# Reading the interface between a nanobody and MJ1399

The target was UPF0200 protein MJ1399 from Methanocaldococcus jannaschii: MLLIGITGMPGAGKSSAYEIAKKYNLPIVSMGDVVRYETKKRGLELTPENVGNTAIKLREEFGNEAIAVACLKYIEENLKDKEIVIVEGIRSLYEVNYFRKHKPLVLIAIHSSPLTRFERLKKRGREDDSANWEVFVERDLRELGFSIGHAIALADFVVVNEKSFEDCLNQLDNILQEILNNLEKYKKYNFIYETLR

The starting binder was a nanobody (VHH): EVQLVESGGGLVQPGRSLTLSCAASGFTISGSFMGWYRQAPGKQRELVAAIYGGSTDYADSVKGRFTISRDNAKNSIYLQMNSLRPEDTALYYCAAIVDDDYFDFYWGQGTQVTVSS

Structure prediction before any mutation:
């Protein structure tokens, strides 16, 4: 089985992975859905606060790769017969390293500049925390503090999403064609950037 | 631009049915977390129903009466509400999570459901 990982900062356009999954008829697993399943298992209502607190508790209980551990378990239980699975919402190098210890993974980063992401989040009509530049920066620094920047910088492919949604999809489509046309090459992608203990 | 537009609310008698619709634009709903939430006057917003991955989840108070569904071709979700009760009276919101952000819900403007004699 080959994993195709999707990472990127909030507002970078990671949802485009679902259109590509549909086009190629590939299974896609959300790291966020893994946390939601766990929240439900713990008997908690699926609210933003409860889902966020569950993610924190998982990392406290099982370490920085905890969500990747739960994600791989879900894949082994429900998708073990699939040759290729897309994993979207990878948020750290800890998670990338965990996946690569068990399965080959090709990592795709979707990148947009901070100003582009800020303007997108403002236009989406989210609650007030995204309408303020200082709150936006604090959130980005929180994500970077969890190692998303290392995952993005060490990605095997980068999509620059500064233009149209169609342009983003075309870049992803080209990457998927490269991976699928060279599948035996990418099934050897188990390189681990070991972090110091 | 992400938009969620609810419709189908109204005034109905107890025991009757309504279907709520939420049309999404600016993102593809397939695979995304989508949900219906409600807020009665003086109360906190609460989950009614959610659909994510291959699963659905319901508040205990609506199990067996309400059904959430997803139509990927129309980029929409629905809430079928049967056997309505006065305590179902609330403003009903469509919600989505875009870009796999655990914490950030996008909300619609809401549609009012009033169950009264």
């Amino acid at each position: 089985m080959l994993l195709i990982g999707i990472t990127g900062m909030p507002g970078a356009g990671k949802s485009s992975a679902y259109e590509i999954a549909k086009k190629y008829n590939l299974p896609i697993v959300s790291m966020g859905d893994v946390v939601r399943y766990e929240t439900k298992k713990r008997g908690l209502e699926l609210t933003p606060e409860n889902v966020g607190n569950t993610a924190i508790k998982l990392r406290e209980e099982f370490g920085n790769e905890a969500i990747a551990v739960a994600c791989l378990k879900y894949i082994e239980e429900n998708l073990k017969d699939k040759e290729i699975v897309i994993v979207e919402g990878i948020r750290s190098l800890y998670e990338v390293n965990y996946f690569r210890k068990h399965k080959p993974l090709v990592l795709i980063a979707i990148h947009s500049s901070p100003l582009t992401r800020f303007e997108r989040l403002k236009k989406r009509g989210r609650e007030d925390d995204s309408a303020n530049w200082e709150v936006f920066v604090e959130r980005d620094l929180r994500e970077l503090g969890f190692s998303i920047g290392h995952a993005i910088a060490l990605a095997d492919f980068v999509v620059v999403n500064e233009k149209s949604f169609e342009d983003c999809l075309n870049q992803l489509d080209n990457i998927l064609q490269e991976i699928l046309n060279n599948l035996e090459k990418y099934k050897k992608y188990n390189f681990i950037y070991e972090t110091l203990r | 631009e992400v938009q969620l537009v609810e419709s189908g609310g109204g005034l109905v008698q107890p025991g009757r049915s309504l279907t709520l619709s939420c049309a999404a634009s600016g993102f593809t709903i397939s695979g995304s977390f989508m949900g219906w939430y409600r807020q009665a006057p003086g109360k906190q917003r609460e989950l009614v129903a959610a659909i994510y991955g291959g699963s659905t989840d319901y508040a205990d108070s609506v199990k067996g009466r309400f059904t959430i569904s997803r139509d990927n071709a129309k980029n929409s979700i629905y809430l079928q509400m049967n056997s309505l009760r006065p305590e179902d009276t609330a403003l009903y919101y469509c919600a989505a999570i875009v870009d796999d952000d655990y914490f950030d819900f996008y909300w619609g403007q809401g549609t009012q459901v009033t169950v009264s004699s």

Every structure and outcome here was computed by a predictive model, not measured. Residues are numbered sequentially along each chain, with no antibody numbering scheme.

The site on the target offered several basic side chains, among them R36, K40, R124 and R139, alongside acidic D33 and E88 and the nonpolar surfaces of V35, L46, P48 and A55. The nanobody met it mainly with CDR3, which was rich in aspartates and aromatic rings, helped by CDR1, CDR2 and the framework. Each variant was made from the incumbent, the best design so far, and compared with it.

## 1. G53K

G53K was expected to weaken binding greatly. In CDR2, G53 had only grazed target D33 and Y37, and with lysine there the model could not place the binder reliably. A long side chain may not have fitted, or the loop may have needed glycine's flexibility. The starting design remained the incumbent.

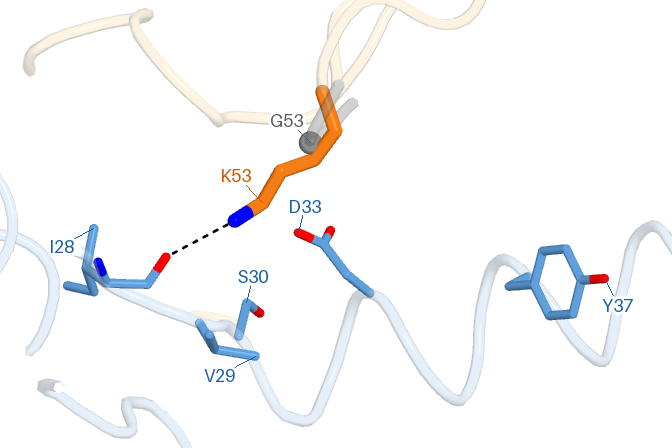
G53K beside target D33 and Y37, with the old residue in gray, the new one in orange and target residues in blue. The close-ups each come from a single predicted structure, whose polar contacts are dashed; some don't hold up in repeat predictions, and the text doesn't count them.

## 2. D100G

As for D100G, the binder ended up with about the same predicted affinity. In CDR3, D100 had hydrogen-bonded to target S30 and the G32 backbone and formed a salt bridge with R36, but it also lay near the like charge of E88. Glycine gave up those bonds and made a backbone hydrogen bond to target E88. Relief from repulsion may have offset the losses. The edit was not kept.

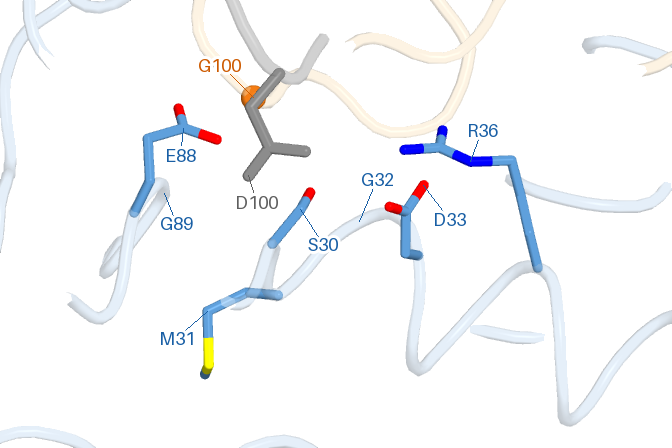
D100G among target S30, G32, R36 and E88.

## 3. V98I/F105Y

For V98I/F105Y, the model expected binding to rise slightly. In CDR3, V98 had only brushed target S15 and R124, whereas the larger isoleucine packed against R124. Tyrosine at 105 rested on target P48 as phenylalanine had, while binder Y102 lost its packing on target G32. Better filling of space could explain the gain, but neither edit was tested alone. Both passed into the new incumbent.

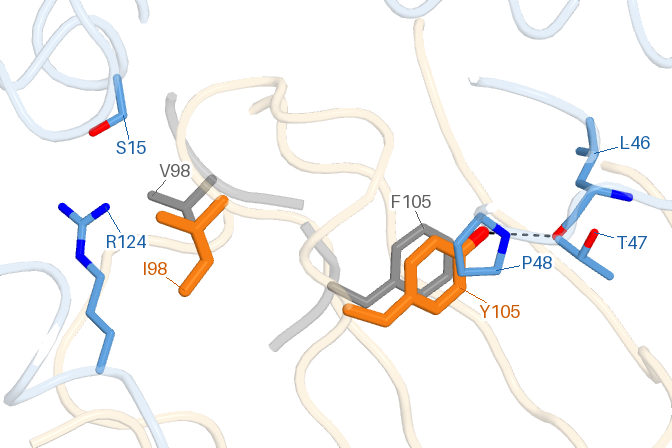
V98I/F105Y with target S15, P48 and R124.

## 4. Y52W

Y52W was expected to weaken binding. In CDR2, Y52 had lain against target D33, R36 and L46, and the broader indole kept these partners while also reaching Y37 and K40. Elsewhere, binder R45 came near the like charge of target R126, although new hydrogen bonds appeared too. The contacts did not clearly explain the decline, and the incumbent kept its tyrosine.

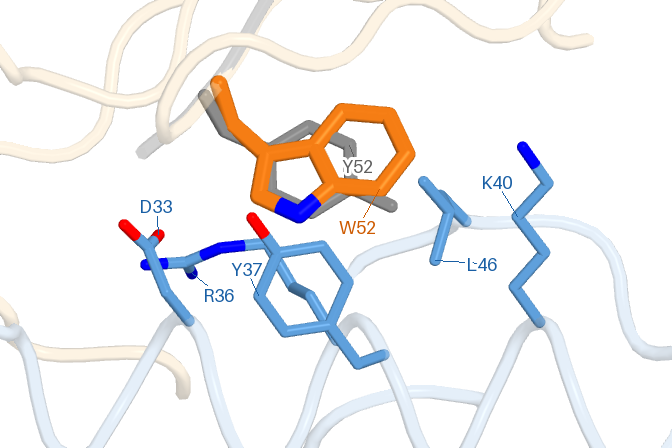
Y52W against target D33, R36, Y37, K40 and L46.

## 5. G31R/Y52W

As for G31R/Y52W, the binder ended up binding far worse in the prediction. In CDR1, arginine packed against target Y18, which G31 had scarcely reached. W52 touched target R36, Y37, K40 and L46 but lost tyrosine's contact with D33. The binder shifted, parting its D57 from target K40 and breaking the hydrogen bond from its L47 backbone to target E45. Since Y52W alone had cost less, G31R probably added to the harm. Neither edit was carried forward from this variant.

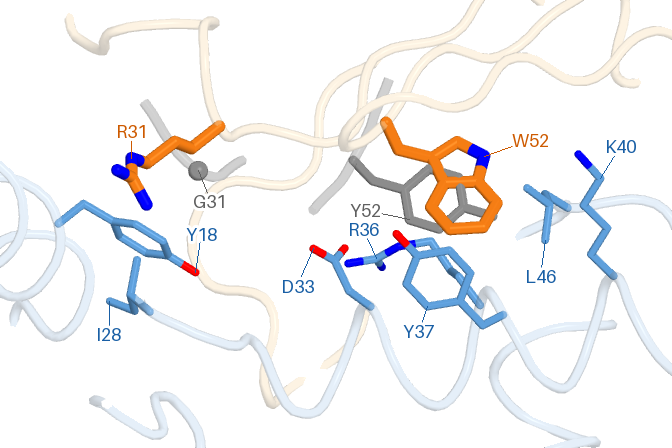
G31R/Y52W with target Y18, D33, R36, Y37, K40 and L46.

## 6. D100G

For D100G, now alongside I98 and Y105, the model expected binding to hold. Glycine again traded aspartate's bonds to target S30, G32 and R36 for a backbone hydrogen bond to E88, and a backbone bond to R91 went as well. The repeated result suggested that a well-connected side chain can bring little net benefit when it sits beside a like charge. The incumbent stood.

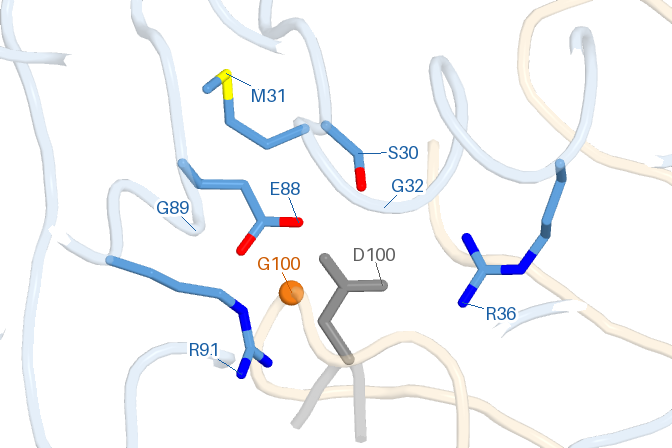
D100G with target S30, G32, R36, E88 and R91.

## 7. D57Q

D57Q was expected to weaken binding. In CDR2, D57 had both packed against target K40 and formed a salt bridge with it. Neutral glutamine preserved the packing and even reached target L46, but could not supply the salt bridge. Charge therefore seemed to matter more here than added surface, and D57 stayed.

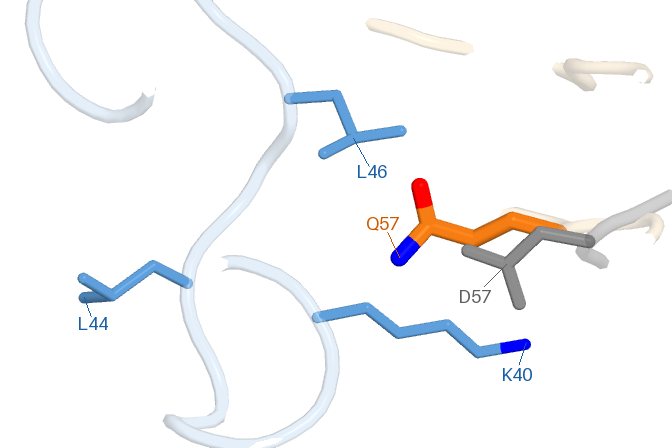
D57Q near target K40, L44 and L46.

## 8. Y52D

As for Y52D, the binder ended up with weaker predicted binding. Aspartate gained a salt bridge to target R36, but gave up the ring's packing on D33, R36 and L46 and put a negative charge next to D33. Binder L47 also lost its hold on target E45. The new ion pair apparently could not repay the lost packing and added repulsion, and the edit was dropped.

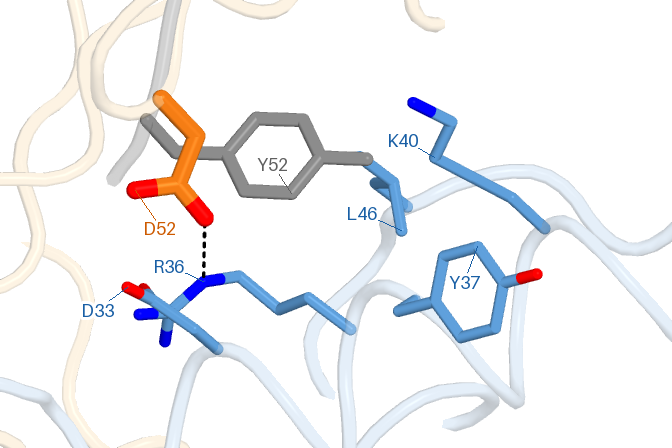
Y52D beside target D33, R36 and L46.

## 9. I98E

For I98E, the model expected binding to stay about level. Isoleucine's packing on target R124 disappeared, and glutamate only skimmed G13 and S15. Binder D101 picked up a salt bridge with target R124, which may have compensated. The incumbent retained I98.

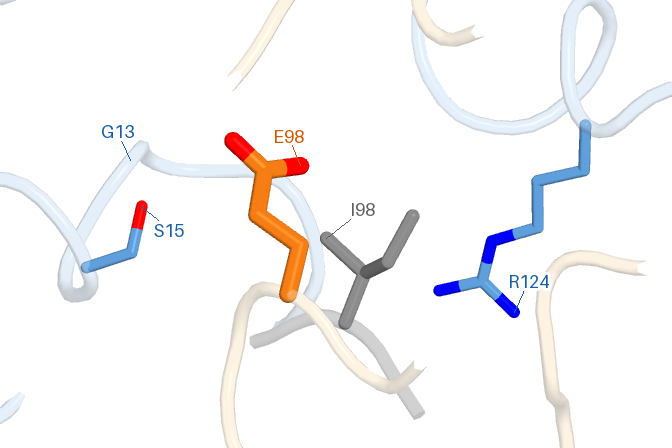
I98E with target G13, S15 and R124.

## 10. F103L/Y106E

F103L/Y106E was expected to leave binding much as it was. In CDR3, F103 had covered target G52, whereas leucine leaned on P48. Glutamate at 106 kept tyrosine's packing against target R124 and added a salt bridge to it. Either both edits were mild or their effects cancelled, and neither was kept.

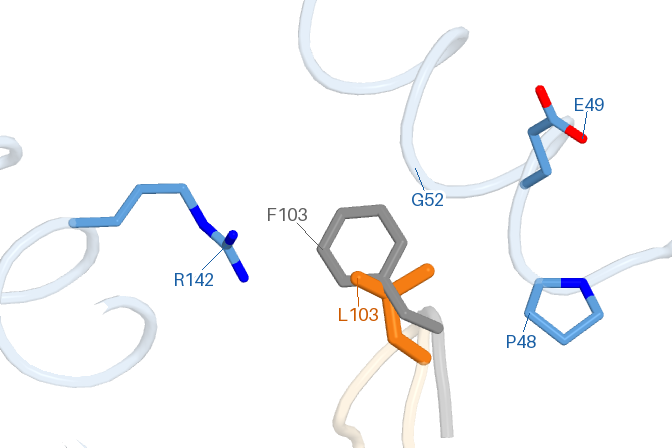
F103L near target P48 and G52.

## 11. I97D

As for I97D, the binder ended up binding slightly better in the model. This CDR3 isoleucine had made only glancing contact with target R36, while aspartate packed against it and formed a salt bridge. Pairing the arginine at a position with little packing to lose plausibly explained the gain. Elsewhere, the backbone of binder D104 gained a hydrogen bond to target R124, and binder D100 lost its bond to target S30. I97D joined V98I/F105Y in the incumbent.

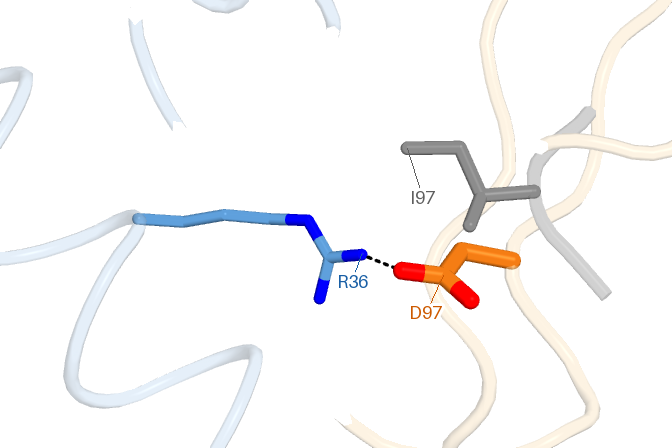
I97D next to target R36.

## 12. D57K

For D57K, the model expected binding to fall steeply. The edit replaced the salt-bridge partner of target K40 with another lysine, and no trustworthy binding geometry emerged. Repulsion was thus only an inference, but it fitted D57Q: removing the negative charge hurt, and reversing it hurt more. The incumbent was unchanged.

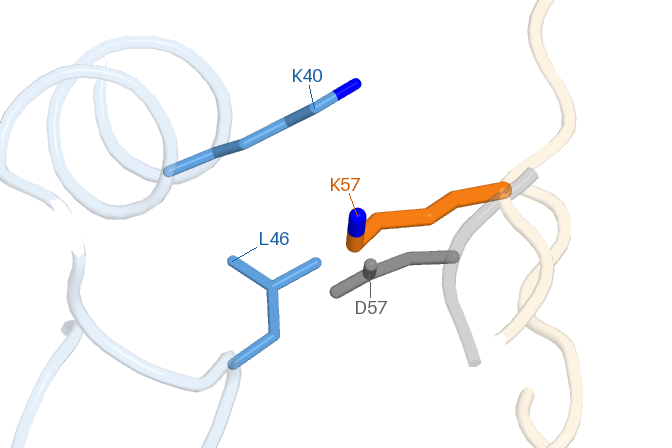
D57K with target K40 and L46.

## 13. T28H/I98T

T28H/I98T was expected to leave binding about as it was. In CDR1, T28 had touched target Y18 and E19, whereas histidine met F165. Position 98 exchanged its packing, by now on target S15, for a backbone hydrogen bond to R124. The binder shifted, making some hydrogen bonds and breaking others with no evident net gain. Both edits were set aside.

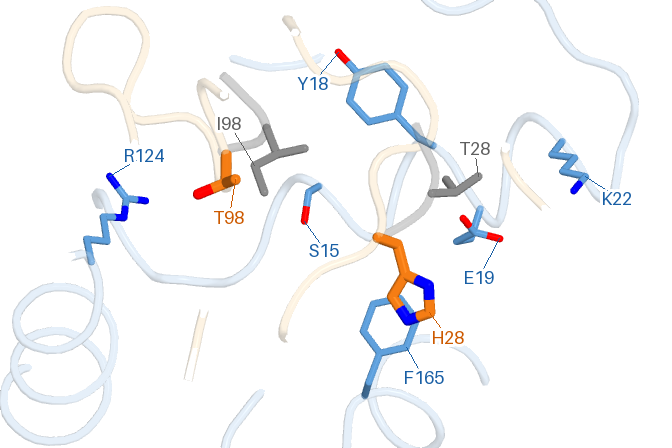
T28H/I98T with target S15, Y18, E19, R124 and F165.

## 14. F33E

As for F33E, the binder ended up with far weaker predicted binding. In CDR1, F33 had packed against target R36 and L46. Glutamate still touched both and added a salt bridge to R36, so its own contacts did not explain the drop. Elsewhere, binder D97 and F103 lost their packing on target R36 and G52, respectively. A flat ring may have covered this surface better, and another carboxylate may have been unwelcome at an arginine already paired with binder D97. F33 stayed.

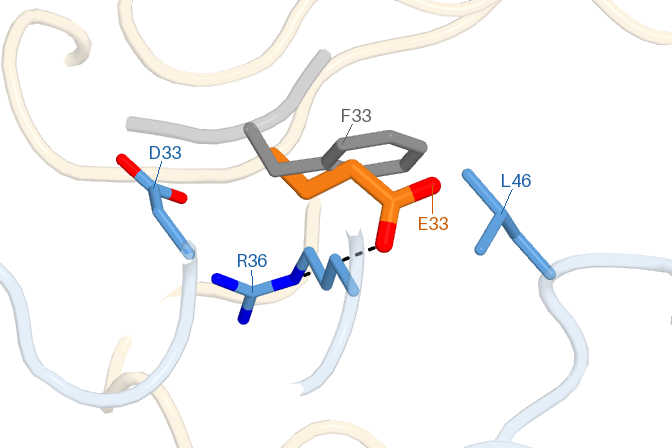
F33E beside target D33, R36 and L46.

## 15. F103H

For F103H, the model expected binding to hold. Histidine lay over target G52 as phenylalanine had. Glycine leaves a helix backbone exposed, and a smaller, more polar ring apparently covered it about as well. Together with the leucine variant, this suggested a tolerant position. The incumbent kept F103.

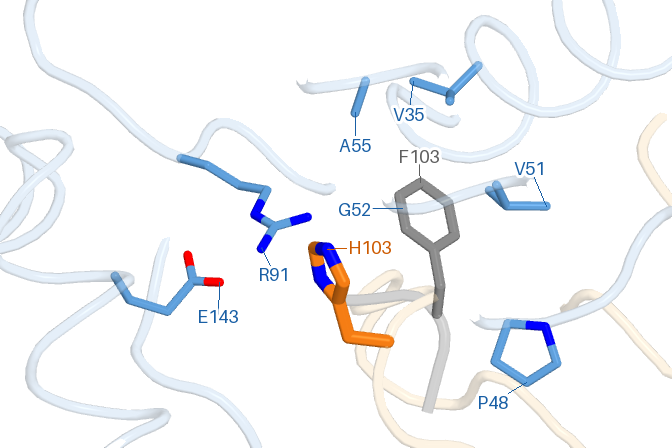
F103H near target P48, V51, G52 and A55.

## 16. Y52W

Y52W, made on the incumbent carrying D97, was expected to improve binding greatly. Tryptophan kept tyrosine's contacts with target D33, R36 and L46 and added Y37, this time without touching K40. The binder shifted, so that its framework E1 formed a salt bridge with target R124 and a backbone hydrogen bond with target E119, while its T28 left target Y18 and E19.

The same edit had been harmful in variant 4, whose sequence differed from this one only at position 97. The benefit therefore depended on D97, perhaps because the pair favored a new seating of the whole binder. Y52W entered the incumbent.

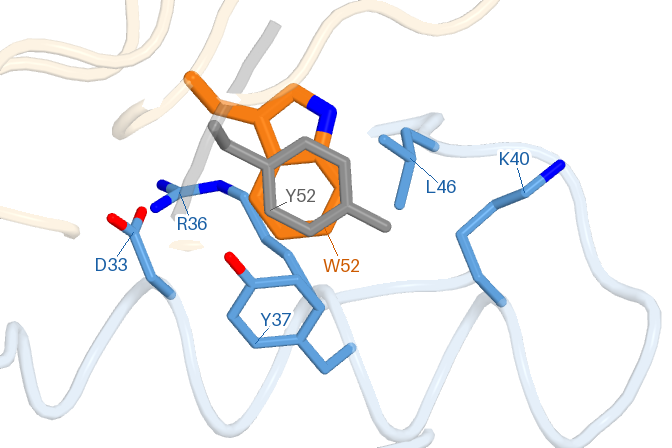
Y52W with target D33, R36, Y37, K40 and L46.

## 17. W52F/I98Q

As for W52F/I98Q, the binder ended up binding far worse in the prediction. Phenylalanine touched the same target residues as tryptophan, though with a smaller ring. I98 had made a backbone hydrogen bond to target R139, whereas glutamine packed against and hydrogen-bonded to target S15. The binder moved again, and its E1 lost target E119 and R124. Losing the previous seating may have caused the drop, but neither edit could be blamed alone. The incumbent stood.

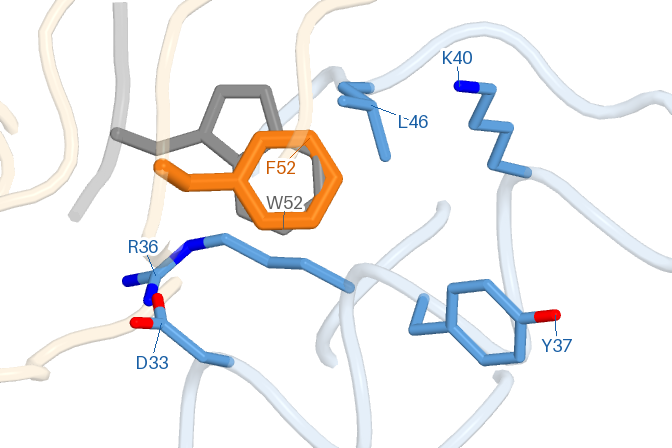
W52F against target D33, R36, Y37 and L46.

## The final design and what the target favors

The best design overall was variant 16, carrying Y52W/I97D/V98I/F105Y: EVQLVESGGGLVQPGRSLTLSCAASGFTISGSFMGWYRQAPGKQRELVAAIWGGSTDYADSVKGRFTISRDNAKNSIYLQMNSLRPEDTALYYCAADIDDDYFDYYWGQGTQVTVSS

It was predicted to bind far better than the start, and its interface was modelled with confidence.

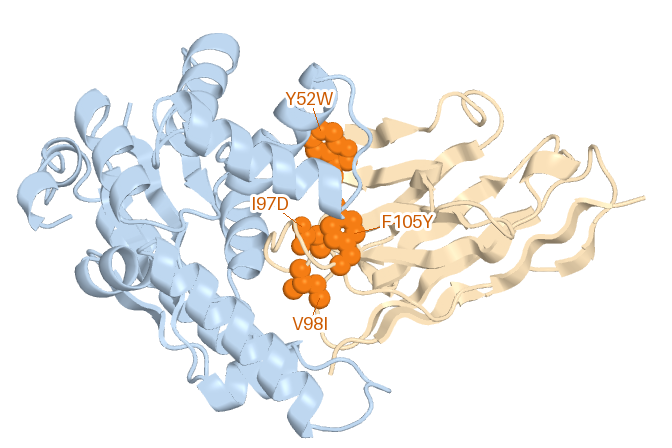
The whole final complex, with the target in pale blue, the binder in pale orange and the side chains that differ from the start as orange spheres.

The predictions favored aromatic side chains at binder positions 33 and 52, lying against target R36 and L46. Phenylalanine suited 33, and tryptophan did best at 52, but only in the company of D97. They also favored aspartate at 57, facing target K40, and at 97, facing target R36.

Around these positions, binder D99, D101 and D104 paired with target K14, R139 and K123, respectively. Binder Y102 covered target V35, V51 and A55, binder Y105 rested on target P48, and the binder's N-terminus ran along target E119 to R124. No variant isolated the worth of these contacts. Binder positions 98, 100 and 103 tolerated change, at least before the final shift in pose.

The predictions argued against replacing the rings at 33 or 52 with acids, even for a salt bridge, against neutralizing or reversing the charge at 57, and against long basic side chains at 53 and probably 31. Added contacts alone were a poor guide, and an edit was best judged in the sequence that would carry it.